# Designing a nanobody against a Wolinella succinogenes esterase

The target is an esterase from Wolinella succinogenes, or possibly one domain of it. The site is a patch of helices and adjoining loops, and the binder is a nanobody of 116 residues.

Target sequence: MHFLYIHGFASSGESHKAKALKAGLAPYEVMTPTLSYVPSLAFQTLRQLVDESLAQKEELTLIGASLGGYYATQLSWLYNLKAILINPAITPYETLKLAIGEIINYSTKERFLWTHAHLEELKTLYTPHPDESKLLLLLQKGDELLNYLDALKRFPKAKNIIEEGGNHQFQGIERHIEMILHFAKGEDA

Starting nanobody: EVQLVESGGGQVETGGSLRLSCQASGSTSSIYNMAWFRQRPGKEREFVATIYIVRGDTTYGSSVKGRFTISRDNAKSTVYLQMNSLKPEDTAVYYCYAKEVTTESWGQGTQVTVSS

This is the structural model for those sequences.
């Protein structure tokens, strides 16, 4: 069993969540790539990593946080992969309109320009027919950036764990390591 | 772009069988999965079955599992839906579907009618 962690907007593969998942899911391999802010390039990188893993006959499960959850949803449908979605972005082409302009990646400190063209790229990556049986939602009601109800409305048939309080970064992902493993192995969540 | 053409629909009695075909043409090397969806009278379009091109995995909707089989002929770029033990509730327009990275393609639909 291998895992691919997909980070959110203006973040990296060196985040606290990425480190917590690597430690908690050991000895299983967890890939934590740092992705381009450009959606088409980020998704191309993810496709290449998935293609290589599957060519090596690896069992792969996706873990996507925020914007990474949006990407994980489409990879799940394209490749028939299970995905854990942590406080996922549902319509990032709408919610990230607020980020248009100069952005600093708070992990890498790189500056980049977020544009309407990037929002249009996100629209093209929408998954109209997800297999919700492949999805596990991890949601915190205290998410100050994204309304957890949007995720429930988007994936009404998906399994979910909803915690009171919390935040967008998803405090305490360590509490869910066992559930992540059970879901990835095909055990009931 | 990918173009999809369904065939094999028709009328059959309860308990009977039909085999639907969907021929793909155009840029077919970019397809990740092909599927069948159906739209029953007065209902929303619903998932029936999917086949994943690279690994050959298949998945089925709960109402058809064990009765329907999706398969593919690699040489002809054709996907089939074998429908056995048909019921009146299987009456619908059946649509072939193909997914590429940023686009999806739909066939025109083929009518299946299962009489009592």
């Amino acid at each position: 069993m291998h895992f691919l962690y997909i980070h959110g907007f203006a973040s990296s593969g060196e985040s606290h969540k990425a480190k917590a998942l690597k430690a908690g899911l050991a000895p299983y391999e967890v890939m934590t790539p740092t992705l381009s802010y450009v959606p088409s390039l980020a998704f191309q990188t993810l496709r290449q990593l998935v293609d290589e893993s599957l060519a090596q006959k690896e069992e792969l499960t996706l873990i996507g946080a925020s914007l990474g959850g949006y990407y994980a949803t489409q990879l799940s449908w394209l490749y028939n992969l299970k995905a854990i979605l942590i406080n996922p972005a549902i319509t990032p082409y709408e919610t990230l309109k607020l980020a248009i302009g100069e952005i600093i990646n708070y992990s890498t400190k790189e500056r980049f320009l977020w544009t309407h063209a990037h929002l249009e790229e996100l629209k093209t990556l929408y998954t109209p027919h997800p297999d919700e049986s492949k999805l596990l939602l991890l949601l915190q009601k205290g998410d100050e950036l994204l309304n957890y109800l949007d995720a429930l409305k988007r994936f009404p048939k998906a399994k979910n764990i909803i915690e009171e309080g919390g935040n967008h970064q998803f405090q305490g992902i360590e509490r869910h390591i066992e559930m992540i493993l059970h879901f990835a192995k095909g055990e009931d969540a | 772009e990918v173009q999809l053409v369904e065939s094999g629909g028709g009328q059959v009695e309860t308990g009977g069988s039909l085999r639907l075909s969907c021929q793909a043409s155009g840029s077919t090397s970019s397809i990740y999965n092909m599927a069948w969806f159906r739209q029953r009278p007065g209902k929303e379009r619903e998932f029936v079955a999917t086949i994943y091109i690279v690994r050959g995995d298949t998945t089925y909707g709960s109402s058809v599992k064990g009765r329907f089989t999706i398969s593919r002929d690699n040489a002809k770029s054709t996907v089939y839906l074998q429908m056995n033990s048909l019921k009146p509730e299987d009456t619908a327009v059946y649509y072939c579907y193909a997914k590429e990275v940023t686009t999806e393609s739909w066939g025109q639909g083929t009518q299946v009618t299962v009489s009592s």

On the target, the site includes a stretch from W77 to L81, a helical surface bearing F43, R47, D51 and L54, and a region from T124 to K134. Numbering runs sequentially along each chain, without an antibody scheme.

All structures and outcomes here are computed rather than measured, with each effect drawn from a comparison of predicted interfaces. Every candidate is made from, and judged against, the best design so far, called the reference.

## CDR3 beside the target's T124

Does T102->L outperform the starting nanobody? No, it is predicted to underperform. The binder's threonine rests against the target's T124, whereas leucine only grazes T124 and L125. The larger, more hydrophobic side chain seems to fit this spot less well.

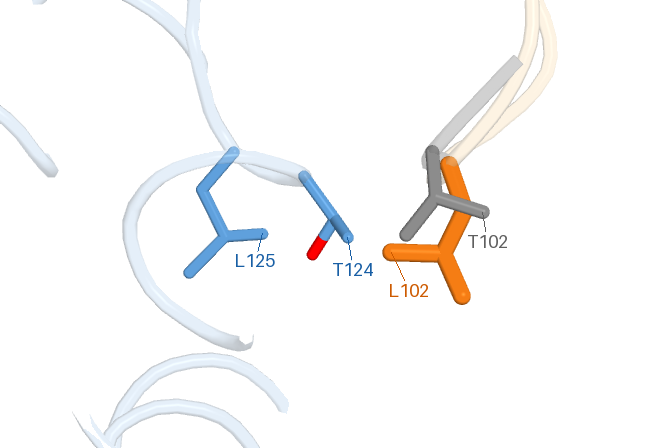
T102->L beside the target's T124 and L125, with the old side chain in gray, the new one in orange and target residues in blue. Here and below, any dashes link polar atoms that lie close in one sampled model; some don't hold up in repeat predictions, and the text doesn't count them.

## CDR1, CDR2 and the stretch around the target's W77

Is the candidate with V54->R and G56->D a poorer binder than the reference? No, it is a better one in the model, and it becomes the reference. Valine has no stable partner, but arginine forms a salt bridge with the target's D51 and lies against Y79. The binder's neighbouring R55 also gains contact with the target's Y79 and L81, and a hydrogen bond to the backbone of N80.

Position 56 makes no lasting contact before or after. Arginine is thus the likelier contributor, although the two changes are not tested apart.

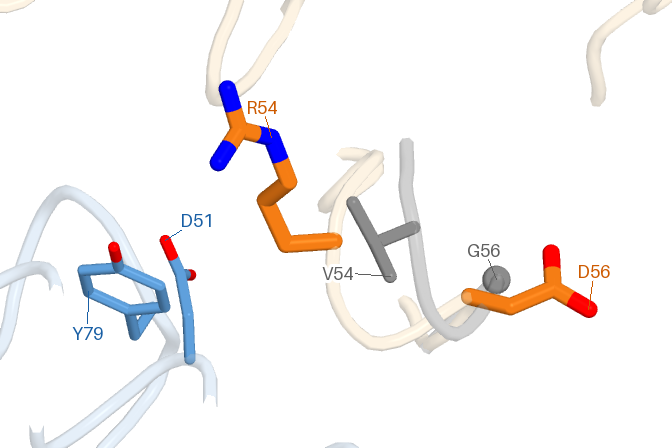
V54->R and G56->D with the target's D51 and Y79.

Does N33->M in CDR1 favour or disfavour binding? It strongly disfavours predicted binding. Asparagine touches the target's W77 and hydrogen-bonds to its backbone. Methionine keeps the touch but lacks an amide to make the bond, and the binder's Y97 loses its own hydrogen bond to W77. Nonpolar contact apparently cannot replace these links.

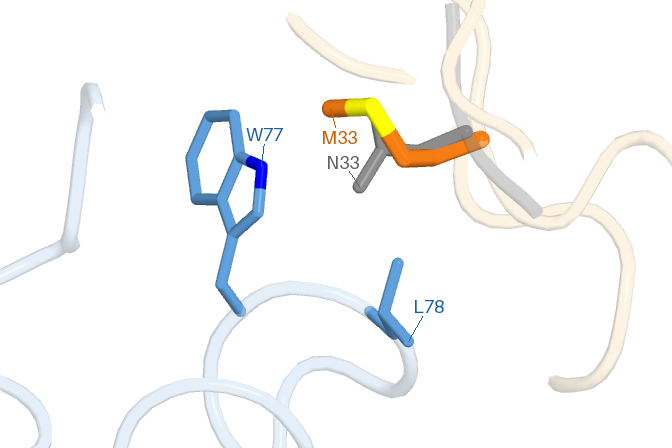
N33->M with the target's W77 and L78.

Does T59->R improve on the reference? No, its computed binding is weaker. Threonine only brushes the target's N80 and D131, while arginine settles against D131 and forms a salt bridge. The contacts do not explain the loss, a reminder that an added charge pair need not help.

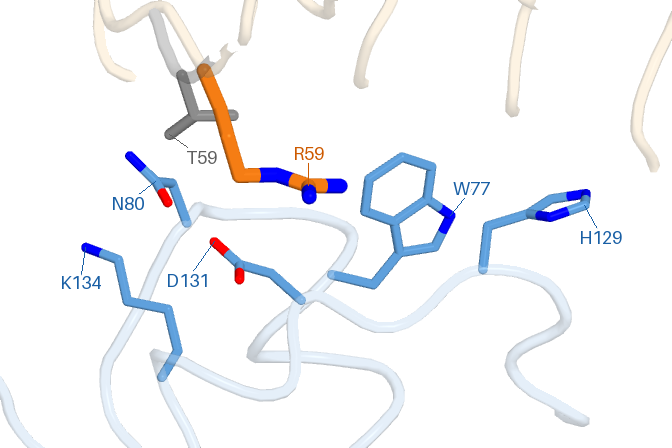
T59->R with the target's W77, N80, H129, D131 and K134.

Do Y52->G and R54->K together make a poorer binder? Yes, a much poorer one is predicted. In the reference, the binder's Y52 spans the target's W77 through N80, and its R54 pairs with the target's D51. The candidate cannot be placed reliably, so its contacts are unknown. Glycine removes a broad ring, and lysine keeps the charge with less reach; either could be responsible.

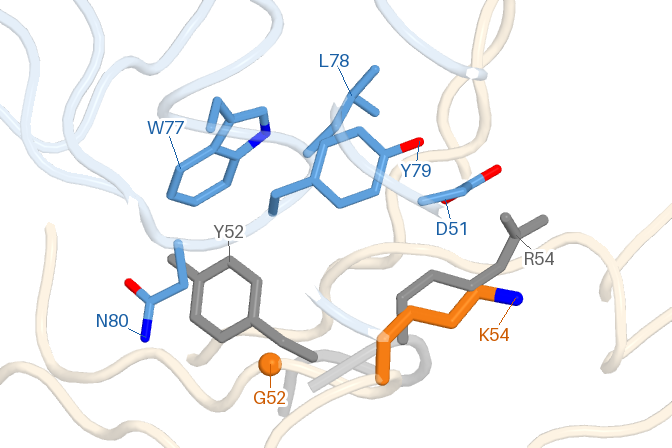
Y52->G and R54->K with the target's D51 and W77 through N80.

What does N33->K do for binding? It is expected to weaken binding greatly, and the model finds no dependable arrangement of the complex. Long, charged lysine probably cannot reproduce the short asparagine's bond to the backbone of the target's W77, which methionine also fails to make.

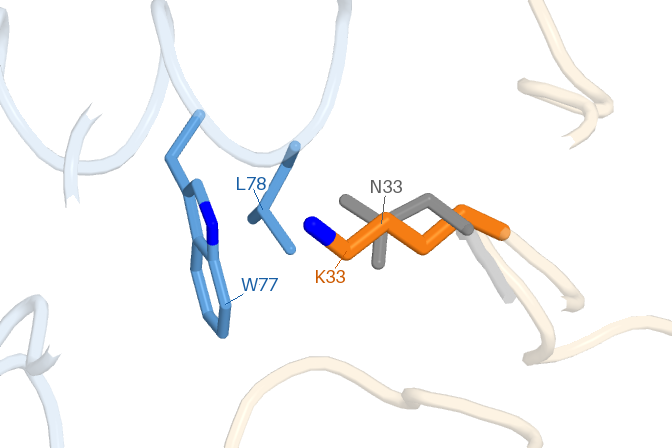
N33->K with the target's W77 and L78.

Does R55->L outperform the reference? No, it falls far behind in the prediction, with its placement uncertain. Arginine lies along the target's L54, Y79 and L81 while hydrogen-bonding to the backbone of N80. Leucine could suit those nonpolar neighbours, but its side chain cannot donate a hydrogen bond, which may explain the loss.

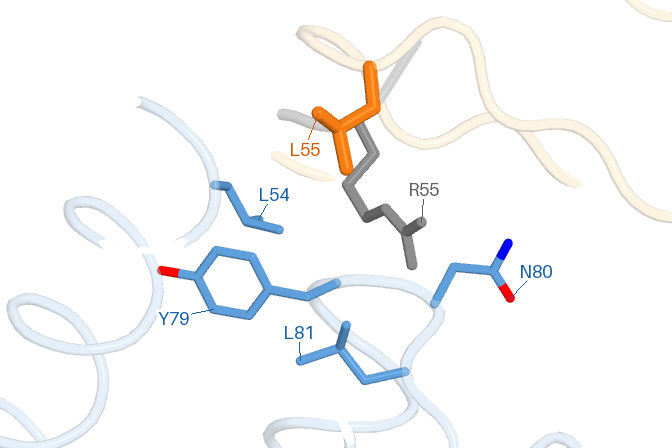
R55->L laid onto the reference's pose, with the target's L54, Y79, N80 and L81.

Is the candidate with R55->V and T102->L a poorer binder? Yes, by a wide computed margin. Valine still meets the target's L54 and Y79 but gives up L81 and the bond to N80, while the binder's L102 again only skims the target's T124 and L125. T102->L alone costs less on the starting design, so valine probably adds to the damage.

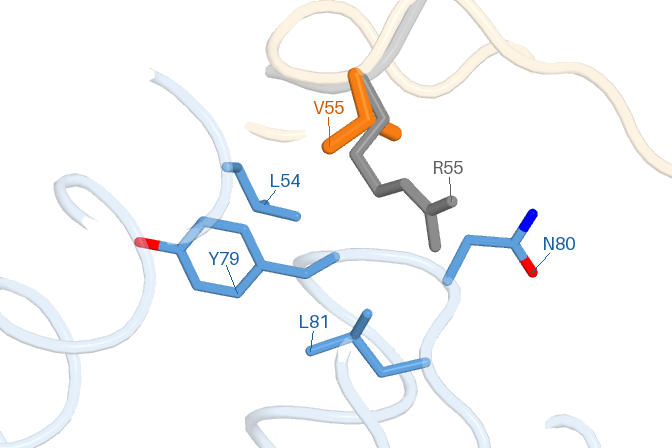
R55->V with the target's L54, Y79, N80 and L81.

## CDR3 beside the target's F43 and R47

Does V101->E help or hinder binding? It hinders modelled binding severely, leaving no trustworthy pose. Valine nestles against the target's F43 and R47, and its backbone hydrogen-bonds to the target's Q74. Glutamate might seem a natural partner for that arginine, but burying a charge beside the phenylalanine ring plausibly costs more than pairing would return.

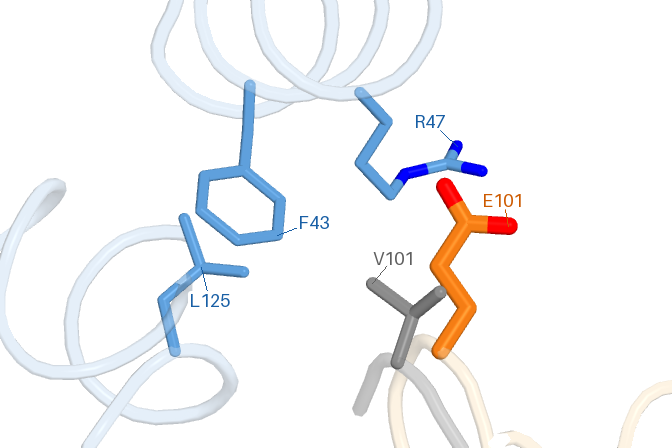
V101->E laid onto the reference's pose, with the target's F43, R47 and L125.

## Around the target's W77, Y79 and N80

Do R55->H and D57->N together beat the reference? No, they are predicted to do far worse. Histidine touches the target's Y79 and bonds to its backbone, but loses arginine's contacts with the target's L54, N80 and L81. Asparagine drops the hydrogen bond that aspartate makes to the target's N80, and the binder's R54 slips off Y79. Both changes loosen the hold on N80, so neither can be blamed alone.

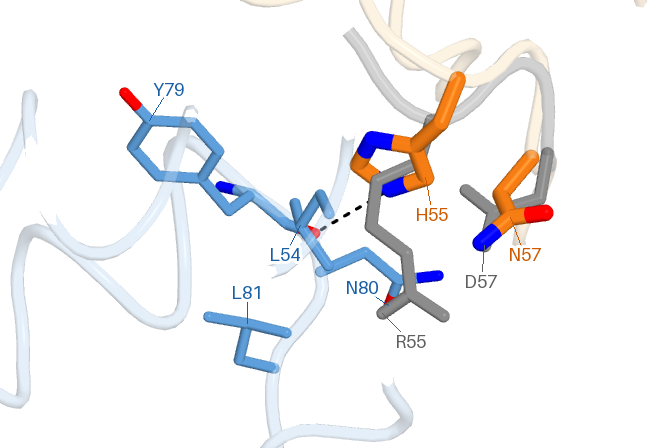
R55->H and D57->N with the target's L54, Y79, N80 and L81.

Does Y97->H in CDR3 give a poorer binder? Yes, a far poorer one in the model. Tyrosine lies against the target's W77 and H129 and hydrogen-bonds to W77, whereas histidine scarcely reaches H129. The smaller ring seems too short to span both. Elsewhere, the binder's R55 trades contact with the target's L81 for a bond to the backbone of Y79.

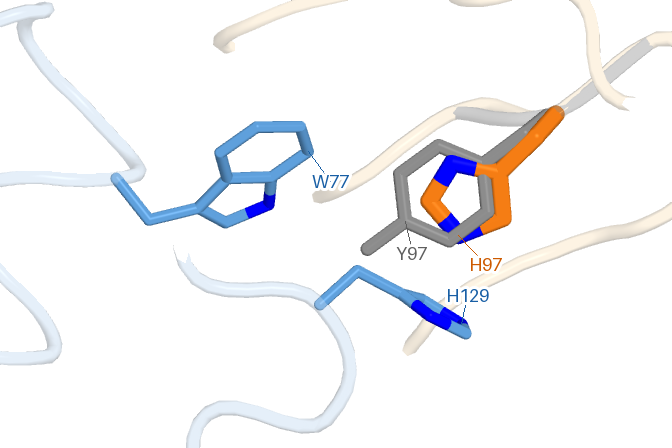
Y97->H with the target's W77 and H129.

Does combining Y32->Q with Y52->R favour binding? No, it sharply disfavours predicted binding, and no reliable pose emerges. In the reference, both tyrosines cover the target's L78 and Y79, and the binder's Y32 also hydrogen-bonds to the target's R47. Flexible polar side chains probably replace these flat rings poorly, though their separate effects are unknown.

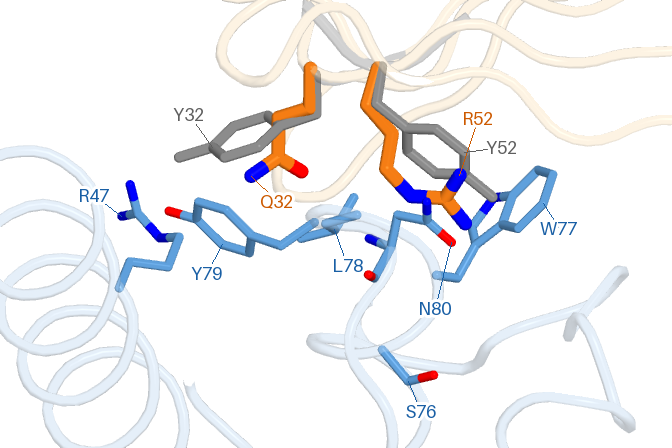
Y32->Q and Y52->R laid onto the reference's pose, with the target's R47 and S76 through N80.

Does T50->V in CDR2 outperform the reference? Yes, it is predicted to bind better, and it joins V54->R and G56->D in the new reference. Threonine hardly meets the target's W77, while valine sits against it. Exchanging a hydroxyl for a methyl preserves size and likely suits the tryptophan's nonpolar ring. The gain comes even though the binder's R55 loses contact with the target's Y79.

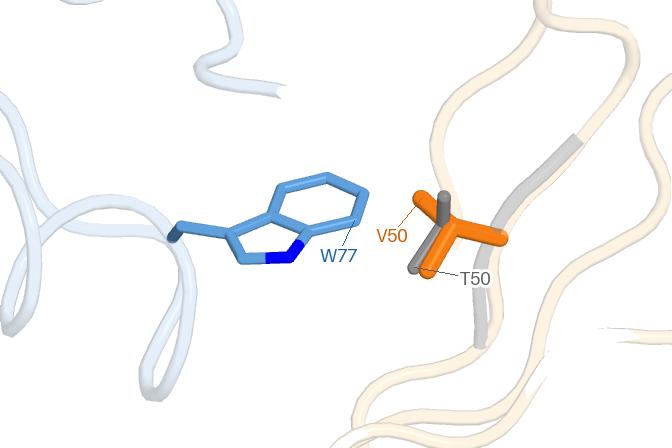
T50->V with the target's W77.

Is the candidate with R54->G and E100->F a poorer binder than this reference? Yes, its computed binding is much weaker. Glycine forfeits the salt bridge to the target's D51 and the contact with Y79. Phenylalanine, like the glutamate it replaces, merely brushes the target's L78.

The binder's R55 also lets go of the target's L54 and N80, and the target's W77 loses the binder's Y52 while gaining the binder's F47. This pattern suggests a loosened CDR2, although E100->F may contribute.

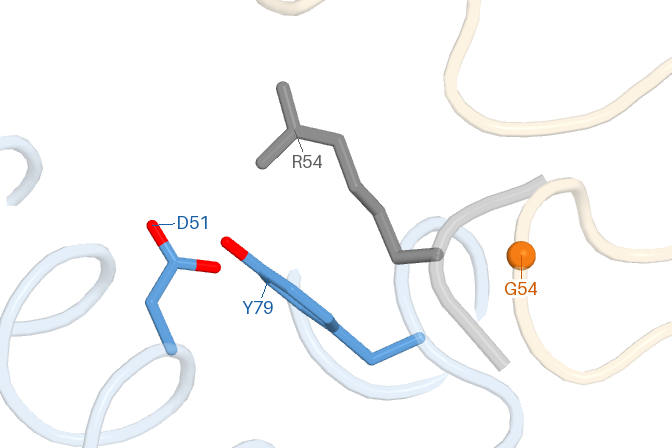
R54->G with the target's D51 and Y79.

How do N33->I and T102->S together affect binding? They are predicted to weaken it greatly. Isoleucine touches the target's W77 and L78 but loses the backbone hydrogen bond, and serine keeps only faint contact with the target's T124. The binder's Y97 disengages from W77, while the target's Y79 loses the binder's Y52 and regains its R55. The lost bonds echo N33->M, though serine may share the blame.

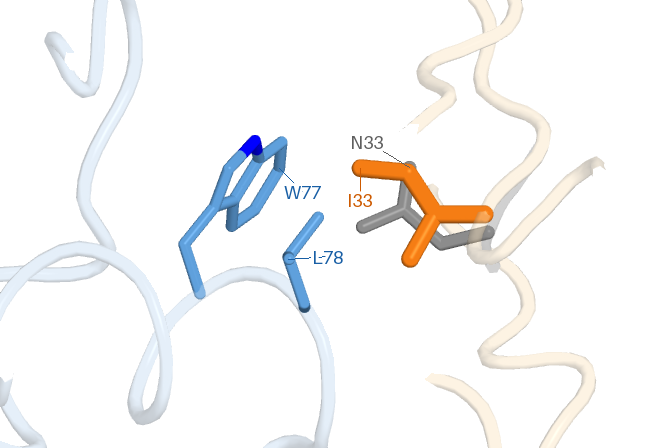
N33->I with the target's W77 and L78.

## The whole interface

The best design carries T50->V, V54->R and G56->D, all in CDR2. It is predicted to bind far better than the starting nanobody, and its interface is modelled with confidence.

Final nanobody: EVQLVESGGGQVETGGSLRLSCQASGSTSSIYNMAWFRQRPGKEREFVAVIYIRRDDTTYGSSVKGRFTISRDNAKSTVYLQMNSLKPEDTAVYYCYAKEVTTESWGQGTQVTVSS

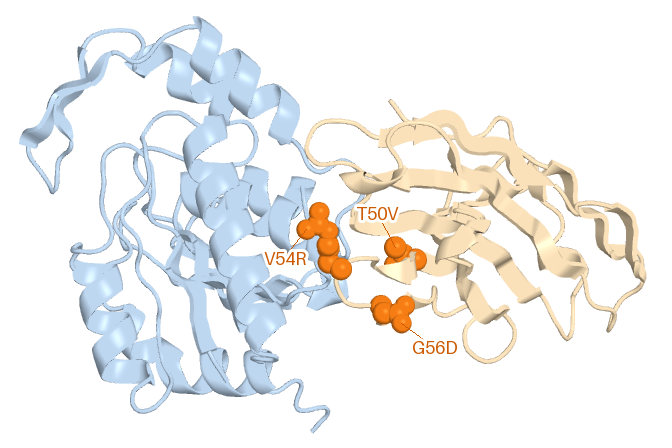
The final complex, with the target in pale blue, the binder in pale orange and side chains that differ from the start as orange spheres.

What does this target want from a binder? The predictions favour surrounding its W77 with a short hydrogen-bonding amide at binder position 33, a tyrosine at 97 and a small nonpolar side chain at 50. They favour arginine at binder position 54 to reach the target's D51, and at 55 to combine nonpolar contact with a bond to the backbone of the target's N80. In CDR3, valine at 101 suits the target's F43, and threonine at 102 fits its T124.

The binder's aromatic Y32 and Y52 and hydrogen-bonding D57 also appear worth keeping, though the evidence for them, as for R54, comes from paired changes. Its K99 meets the target's W77 and L78, and its framework residues F37 and W106 meet the target's H129, but these positions are untested.

The predictions argue against trading hydrogen bonds for hydrophobic bulk, shrinking the contacting tyrosines, placing a charge beside the target's F43, and assuming that every available salt bridge will help.